# VH and VL loops on the Flavobacteriales YwqK-family antitoxin

The target is the YwqK-family antitoxin of a toxin-antitoxin system from Flavobacteriales.

Target sequence: MSQIIKIYNAEDEDNIFEFKGVDNAGGVIYYYEGKPFTGIIQHYSKNIMVGEEEFTDGHIGGVQREYYENGQIKEEYYKYFGKLDKYYKEWDINGNLIRHSIWQNGTKIQTIIQ

Starting binder, an antibody Fv, numbered sequentially along each chain: VH: QVQLQESGPGLVKPSETLSLTCTVSGGSIISDGQHWGWIRQPPGKGLEWIGSIFSRYGRLYNPSLKSRVTISVDTSKNQFSLKMNSMTAADTAVYYCARLSVEPDDDGLTANHPFALYWGQGTLVTVSS VL: QSALTQPPSVSGAPGQRVAISCTGSSAHIGDGNTVHWYQQLPRTAPKLLIYGNDKRPSGVPDRFSGSQSGTSASLVITGLQPEDEADYFCQSQINPYIPMVFGTGTKVTVL

Folding the sequences together gives this model.
Amino acid sequence: MSQIIKIYNAEDEDNIFEFKGVDNAGGVIYYYEGKPFTGIIQHYSKNIMVGEEEFTDGHIGGVQREYYENGQIKEEYYKYFGKLDKYYKEWDINGNLIRHSIWQNGTKIQTIIQ
Amino acid sequence: QVQLQESGPGLVKPSETLSLTCTVSGGSIISDGQHWGWIRQPPGKGLEWIGSIFSRYGRLYNPSLKSRVTISVDTSKNQFSLKMNSMTAADTAVYYCARLSVEPDDDGLTANHPFALYWGQGTLVTVSS
Amino acid sequence: QSALTQPPSVSGAPGQRVAISCTGSSAHIGDGNTVHWYQQLPRTAPKLLIYGNDKRPSGVPDRFSGSQSGTSASLVITGLQPEDEADYFCQSQINPYIPMVFGTGTKVTVL
Repeated sequence: MSQIIKIYNAEDEDNIFEFKGVDNAGGVIYYYEGKPFTGIIQHYSKNIMVGEEEFTDGHIGGVQREYYENGQIKEEYYKYFGKLDKYYKEWDINGNLIRHSIWQNGTKIQTIIQ
Repeated sequence: QVQLQESGPGLVKPSETLSLTCTVSGGSIISDGQHWGWIRQPPGKGLEWIGSIFSRYGRLYNPSLKSRVTISVDTSKNQFSLKMNSMTAADTAVYYCARLSVEPDDDGLTANHPFALYWGQGTLVTVSS
Repeated sequence: QSALTQPPSVSGAPGQRVAISCTGSSAHIGDGNTVHWYQQLPRTAPKLLIYGNDKRPSGVPDRFSGSQSGTSASLVITGLQPEDEADYFCQSQINPYIPMVFGTGTKVTVL
């Protein structure tokens, strides 16, 4: 269902995606094979996945993740056309949730863990 | 309203690495725009774009500086940073961080023309032995 | 290689009209590219003055106006005031990969 593209260096990203500029939310606009990209970009460093970016219709949209080198999730948040929506979460390297906030269309509406 | 403040050393020795941090307040670096930049101005001269960051992984750098520049973001501290290697006297300048914005477009899928909406105060960096 | 050329200086008396040109190639001005303008008061950071050729952000007086024609853009100040004494920079884009190119700058002196 969702297309996954793995990026191991900046040259891979430049060769795979057509950069179409920056949208109104300040996010990158990517085309893949002549069409606005919908899918997930996985960023790798030395065979370790360090990040994931979900795209919808060429724009950053959906779940965004970053990882520590030990594979523990560091950050997870949701974007809707480049704006924070639903949630932002952050963990320490030991897997403890250290930040959690609720967002709606780019506005923080609640802080659960500060 | 978003405010930006640069921090870092005012004096750097030749061949060393400059490290500057921009702290964002009055908004989240993630939520209030993902398009941030560094711009410098040598004393008595014009403005030079150094590079931009958009989203977590989107980076653009001025081609004349690309080999020596890295821009990064720390979302937990609401900061973004500039590192510039191999500093020389020609790099003496006031360094500004900025929140970049785009013109509204009709569909959000076309190219945009960014401009610097909010600027930090600037920090003078002198490269001297 | 500044791609955007401005006169080094212009001057006017209080109440007068001054115009600042910004000229480039079709890669910089025109053909879909827009021009932005910044005011830099002495010893301060630049401030956005005009964006998208002719739009004023909130708080910018309407005596400042911008326009674009061909490969040239213009910033006009009417009713020139002493506080308008500053440096003015235009800015455009070459392409999405080089999104910010600044003009050479113009010093406005109020006589």

The structures and the effects on binding described here were all computed; none was measured in an experiment.

## CDR-H2 and CDR-L3

The first step paired two substitutions, VH S55A and VL P96V. In the starting design, S55 in CDR-H2 hydrogen-bonded to target E53, while P96 in CDR-L3 rested against target F19. As a result of S55A with P96V, predicted affinity toward the target was lost, so the starting design remained the incumbent. The model could not place either new side chain with confidence, so no replacement contacts can be described. Alanine has no hydroxyl with which to hydrogen-bond to E53, which may have contributed, but the two changes were never separated.

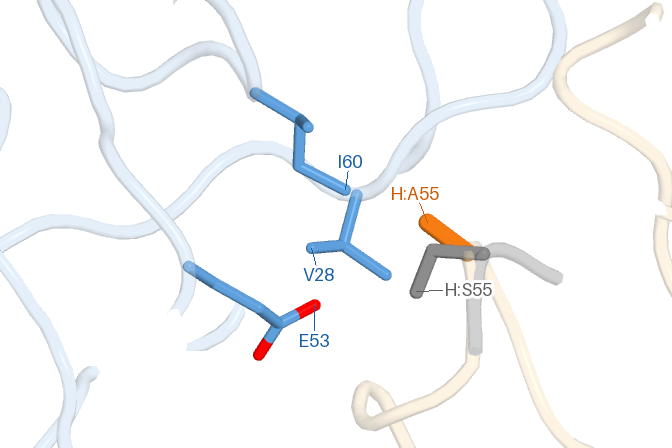
VH S55A in close-up, with the old side chain in gray, the new one in orange and target residues V28, E53 and I60 in blue. Throughout, dashed lines are the polar contacts of just the one model drawn; some don't hold up in repeat predictions, and the text doesn't count them.

## CDR-H1 and CDR-H2

The next step combined VH H35M in CDR-H1 with VH F54W in CDR-H2. H35 sat against target V22 and G26, and F54 covered target F19, V22 and V28. Flagging H35M with F54W: by prediction, probably indistinguishable from the incumbent, which therefore stayed unchanged. M35 kept both of the old contacts and W54 kept all three. A plausible reading is that this part of the target accepts any bulky, largely nonpolar side chain that fills the same space.

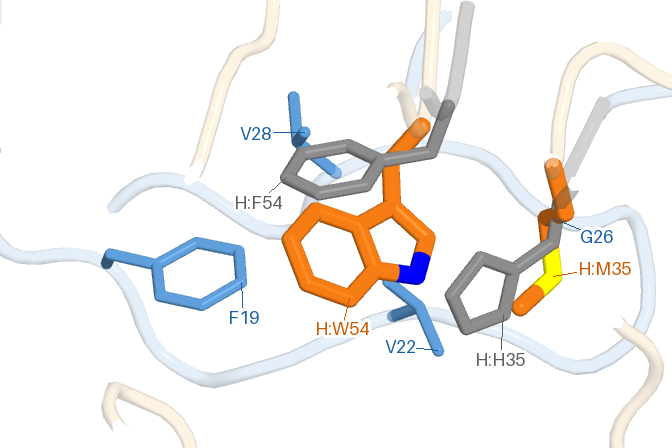
VH F54W and H35M, with target residues F19, V22, G26 and V28.

The third step changed two CDR-H2 positions, VH F54Y and VH Y57G. F54 had the nonpolar contacts just described, and Y57 lay against target H43, G51 and E53. As far as binding the target goes, F54Y with Y57G was predicted to be detrimental, and neither was kept. Again the model gave no trustworthy placement for the new residues. Glycine has no side chain to replace the tyrosine ring, which probably cost contact at position 57, though the share owed to F54Y cannot be told from this pair.

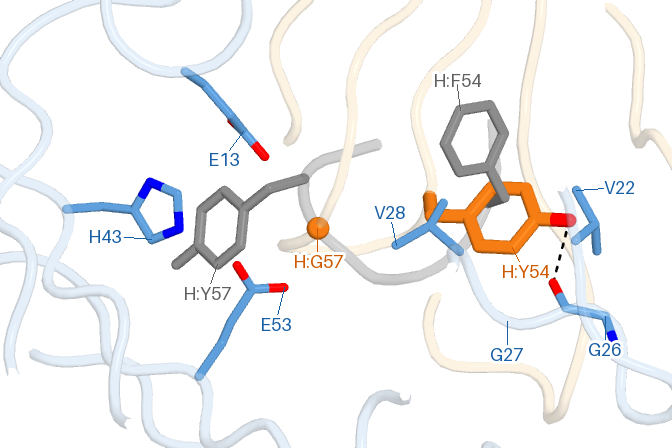
VH F54Y and Y57G, with target residues E13, V22, G26, G27, V28, H43 and E53.

A single substitution followed in CDR-H1, VH I30W. I30 touched target Y77, L84 and Y88 with its side chain, and its backbone hydrogen-bonded to K79. If I30W is made, binding to the target is likely, according to the model, to be comparable, and I30 was retained. W30 itself settled against nothing on the target. Elsewhere, the side chain of VH H35 gained a hydrogen bond to the backbone of G26, and VL P96 reached K20 and G21, while VH S55 and T75 lost their hydrogen bonds to E53 and E75. These gains and losses may roughly have cancelled out.

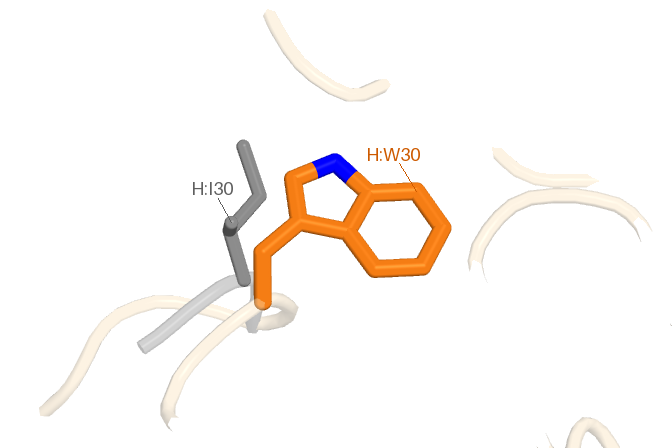
VH I30W, with the old binder laid onto the new pose and no target residue close enough to be drawn.

The fifth step returned to CDR-H2 with VH Y57F, which removes only the hydroxyl from a tyrosine that lay against target H43, G51 and E53. Entry note: the Y57F variant of this binder is predicted to bind the target about as tightly as the incumbent, and Y57 was kept. F57 held the same three contacts. In CDR-H3, P104 came to rest on target N24 and A111 on D23, while VH R56 gave up its packing against E66. Because this substitution was made alone, it suggests that the aromatic ring matters more here than the hydroxyl.

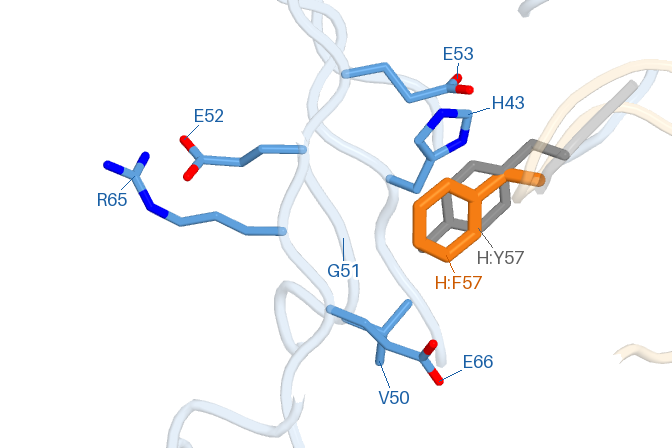
VH Y57F, with target residues H43, V50, G51, E52, E53, R65 and E66.

## CDR-H1 and CDR-H3

The sixth step joined VH S31L in CDR-H1 to VH N112A in CDR-H3. S31 sat against target L84 and W103, and the side chain of N112 hydrogen-bonded to the backbone of V22. As a result of S31L with N112A, affinity toward the target was predicted to be gained, and the double variant became the incumbent. L31 now covered L84 and Y88, and A112 formed a hydrogen bond with V22 from backbone to backbone. VL P96 also reached K20, whereas VH I30 lost its contacts with Y77 and L84 and its hydrogen bond to K79. Leucine offers more nonpolar surface than serine to this greasy neighborhood, a likely source of benefit, but the pair was not split, so neither change can claim the gain.

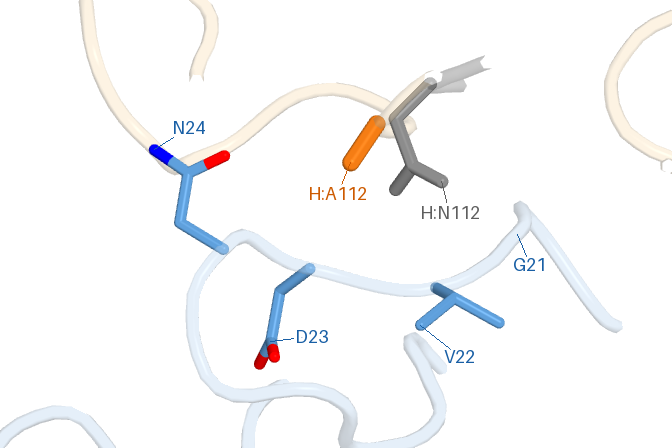
VH N112A, with target residues G21, V22, D23 and N24.

## CDR-L3 beside F19

The seventh step tried VL Y97P on the new incumbent, where Y97 made only light contact with target F19. Flagging Y97P: by prediction, probably looser than the incumbent, so Y97 stayed. P97 also met F19 only lightly. Meanwhile VH S55 regained a hydrogen bond to E53, and VH Y57 packed against V50 and hydrogen-bonded to its backbone through the side chain. Those additions do not explain a poorer result. Loss of the aromatic ring next to F19 is one possible cause, but the contacts do not establish it.

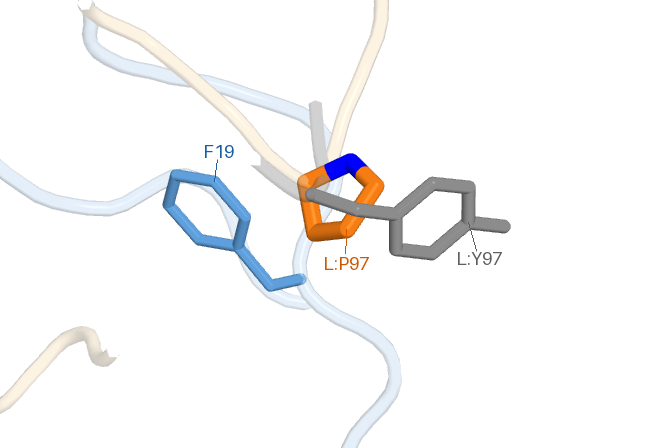
VL Y97P, with target residue F19.

## CDR-H2 near strands and helix

The eighth step placed two larger side chains in CDR-H2, VH S55W and VH G58K. In the incumbent, S55 lightly touched target G26, E53 and I60, and G58 lightly touched V28. As far as binding the target goes, S55W with G58K was predicted to be beneficial, and both were carried forward. W55 lay against Y77. K58 formed a salt bridge with D14 and rested on F19 and V28, while VH K66 lost its own salt bridge with D14. In addition, L31 touched W103 and VH P114 touched V22. A positive lysine beside the acidic D14 is a sensible match, and tryptophan adds aromatic surface near Y77, but their contributions remain combined.

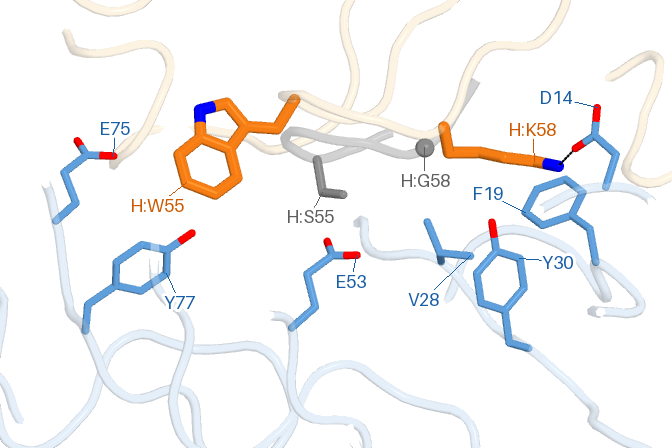
VH G58K and S55W, with target residues D14, F19, V28, Y30, E53, E75 and Y77.

## CDR-H2 with CDR-H3 and CDR-H1

The ninth step combined VH Y57I in CDR-H2 with VH L109F in CDR-H3. Y57 now lay against target H43 and E53 and hydrogen-bonded to E66. L109 sat on H59 and F81, with a hydrogen bond from its backbone to H59. If Y57I and L109F are made together, binding to the target is likely, on this prediction, to be much poorer, and the incumbent stood. I57 only grazed E13. F109 still covered H59 and F81, but its backbone hydrogen bond was gone, and W55 gained contact with I60. Isoleucine lacks the aromatic ring of Y57, which may account for part of the large loss.

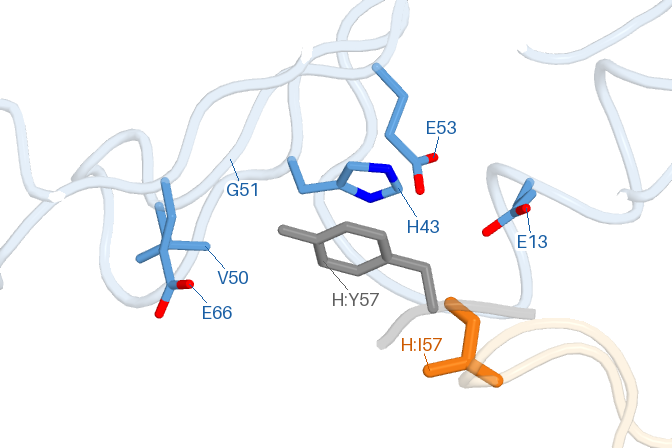
VH Y57I, with target residues E13, H43, V50, G51, E53 and E66.

The tenth step paired VH L31I in CDR-H1 with VH Y57R in CDR-H2. L31 contacted target L84, Y88 and W103, and Y57 had the same role as before. Entry note: the L31I and Y57R variant of this binder is predicted to bind the target less tightly than the incumbent, and neither substitution was kept. I31 found no lasting contact, and R57 made only slight ones with V50 and G51. W55 gained I60, while R56 lost its packing on E66. Arginine brings positive charge toward an acidic region, but that apparently did not make up for the missing ring.

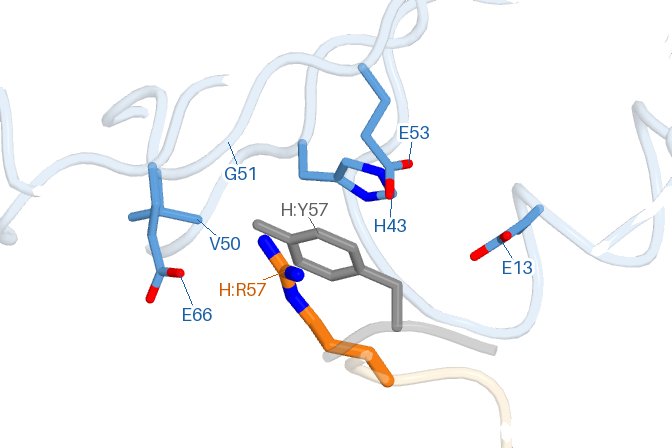
VH Y57R, with target residues E13, H43, V50, G51, E53 and E66.

The eleventh step changed CDR-H3 twice, with VH E103P and VH L109V. E103 touched target N24 only lightly, whereas L109 had its contacts with H59 and F81 and its backbone hydrogen bond to H59. As a result of E103P with L109V, predicted affinity toward the target was lost, and the incumbent was unchanged. P103 met N24 as lightly as E103 had. V109 was left with slight contacts to I29 and H59, and P114 came away from V22. Valine is shorter than leucine, which may explain the weaker hold on H59 and F81.

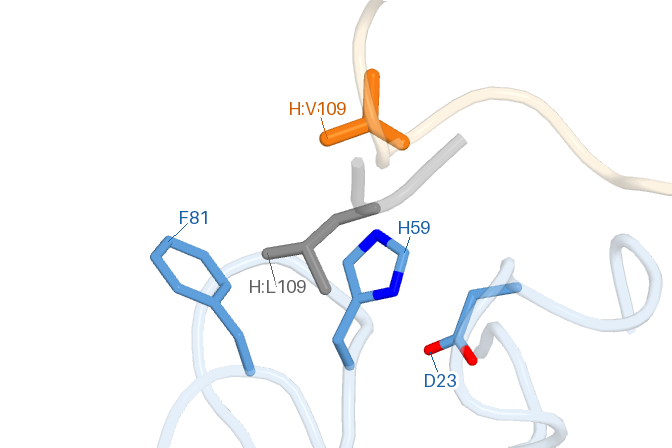
VH L109V, with target residues D23, H59 and F81.

The twelfth step was a single substitution in CDR-H1, VH I30R. By this stage I30 only skimmed target E75 and Y88. Flagging I30R: by prediction, probably tighter than the incumbent, so R30 was carried forward. It formed salt bridges with both E66 and E75. H35 settled against V22 and G26, and W55 hydrogen-bonded to E53, although L31 lost L84 and W103, and F54 lost V28. Positive charge facing two acidic residues is the likely reason.

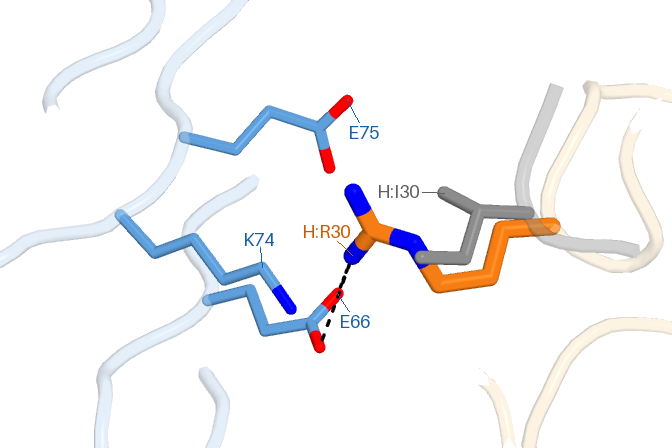
VH I30R, with the old binder laid onto the new pose and target residues E66, K74 and E75.

## CDR-H2, CDR-L3 and CDR-H3

The thirteenth step brought together VH L60F in CDR-H2 and VL P96N in CDR-L3. Both old residues lay on target F19, and P96 also covered K20 and G21. As far as binding the target goes, L60F with P96N was predicted to be strongly detrimental, and both were dropped. The model offered no reliable placement for either new side chain. Asparagine puts a polar group where proline had met the nonpolar F19, a possible cause, but the effect of L60F is not isolated.

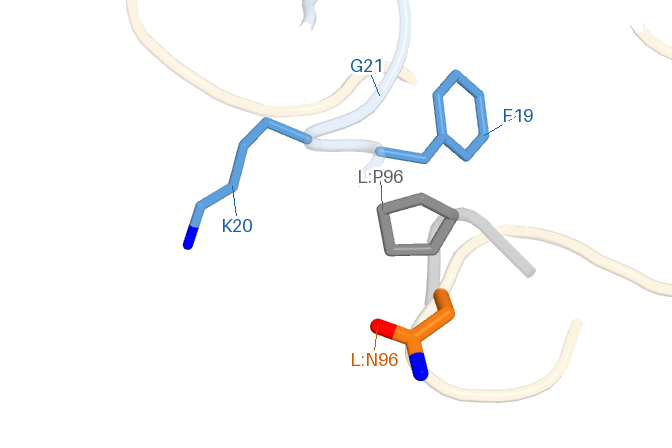
VL P96N, with target residues F19, K20 and G21.

The fourteenth step paired VH Y57G in CDR-H2 with VH E103V in CDR-H3. Y57 lay against target H43 and E53, and E103 lightly touched N24. If Y57G and E103V are made together, binding to the target is likely, in the model's view, to be much poorer, and the incumbent held. Neither new residue kept a stable contact. R56 turned to E53, forming a salt bridge there but losing its contacts with Y77, and R30 lost its salt bridge with E66. Removing the Y57 side chain probably left a gap that the new R56 contact did not offset.

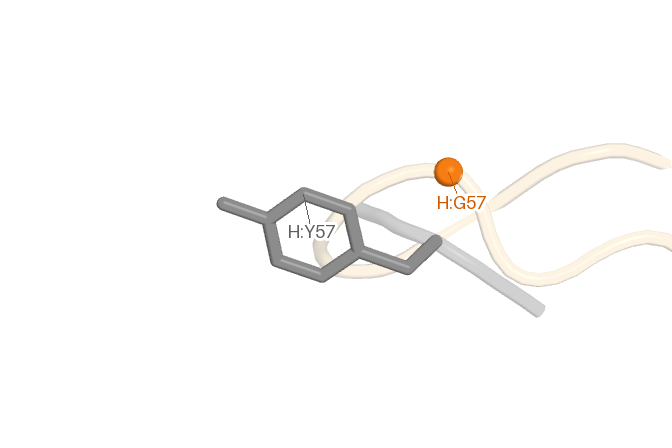
VH Y57G, with the old binder laid onto the new pose and no target residue close enough to be drawn.

## The assembled interface

The overall best was the incumbent from the twelfth step, predicted to bind far better than the starting design. It carries VH I30R, S31L, S55W, G58K and N112A, with VL unchanged.

Final binder: VH: QVQLQESGPGLVKPSETLSLTCTVSGGSIRLDGQHWGWIRQPPGKGLEWIGSIFWRYKRLYNPSLKSRVTISVDTSKNQFSLKMNSMTAADTAVYYCARLSVEPDDDGLTAAHPFALYWGQGTLVTVSS VL: QSALTQPPSVSGAPGQRVAISCTGSSAHIGDGNTVHWYQQLPRTAPKLLIYGNDKRPSGVPDRFSGSQSGTSASLVITGLQPEDEADYFCQSQINPYIPMVFGTGTKVTVL

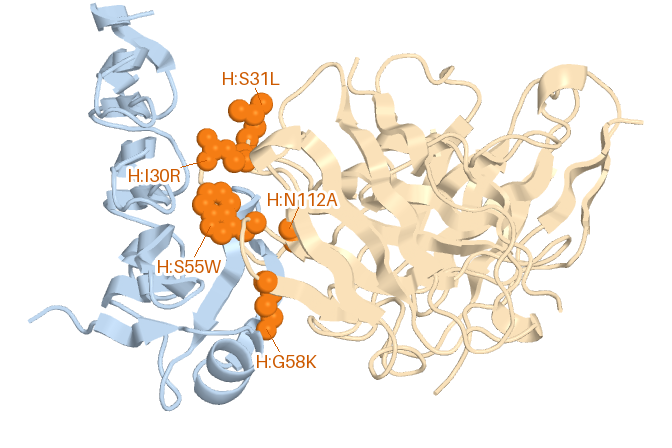
The whole final complex, with the target in pale blue, the binder in pale orange and the side chains that differ from the start as orange spheres.

## What this target wants from a binder

The predictions, whose final interface is only moderately confident, favor positive charge opposite the target's acidic residues. VH R30 and R56 both engage E66 and E75, and K58 engages D14. The case is clearest at position 30, where arginine was tested alone and helped, while tryptophan made no difference in the starting design.

At VH 57 they favor an aromatic ring. Phenylalanine matched tyrosine, whereas every variant with glycine, isoleucine or arginine there fared worse, though always alongside another change. VH 54 appears to want a large aromatic residue, with phenylalanine and tryptophan looking interchangeable. Tryptophan at VH 55 is promising but was tested only with K58.

Around F19, the safest course is to keep VH L60, VL P96 and VL Y97. Replacing Y97 with proline hurt on its own, while the evidence at the other two comes from paired changes. In CDR-H3, leucine at VH 109 suits H59 and F81, and alanine at VH 112 is compatible with a backbone hydrogen bond to V22.

What to avoid, on these predictions, is stripping the ring from VH 57, shortening VH L109, or putting a polar side chain at VL 96, with the caution that the last two were never tested alone.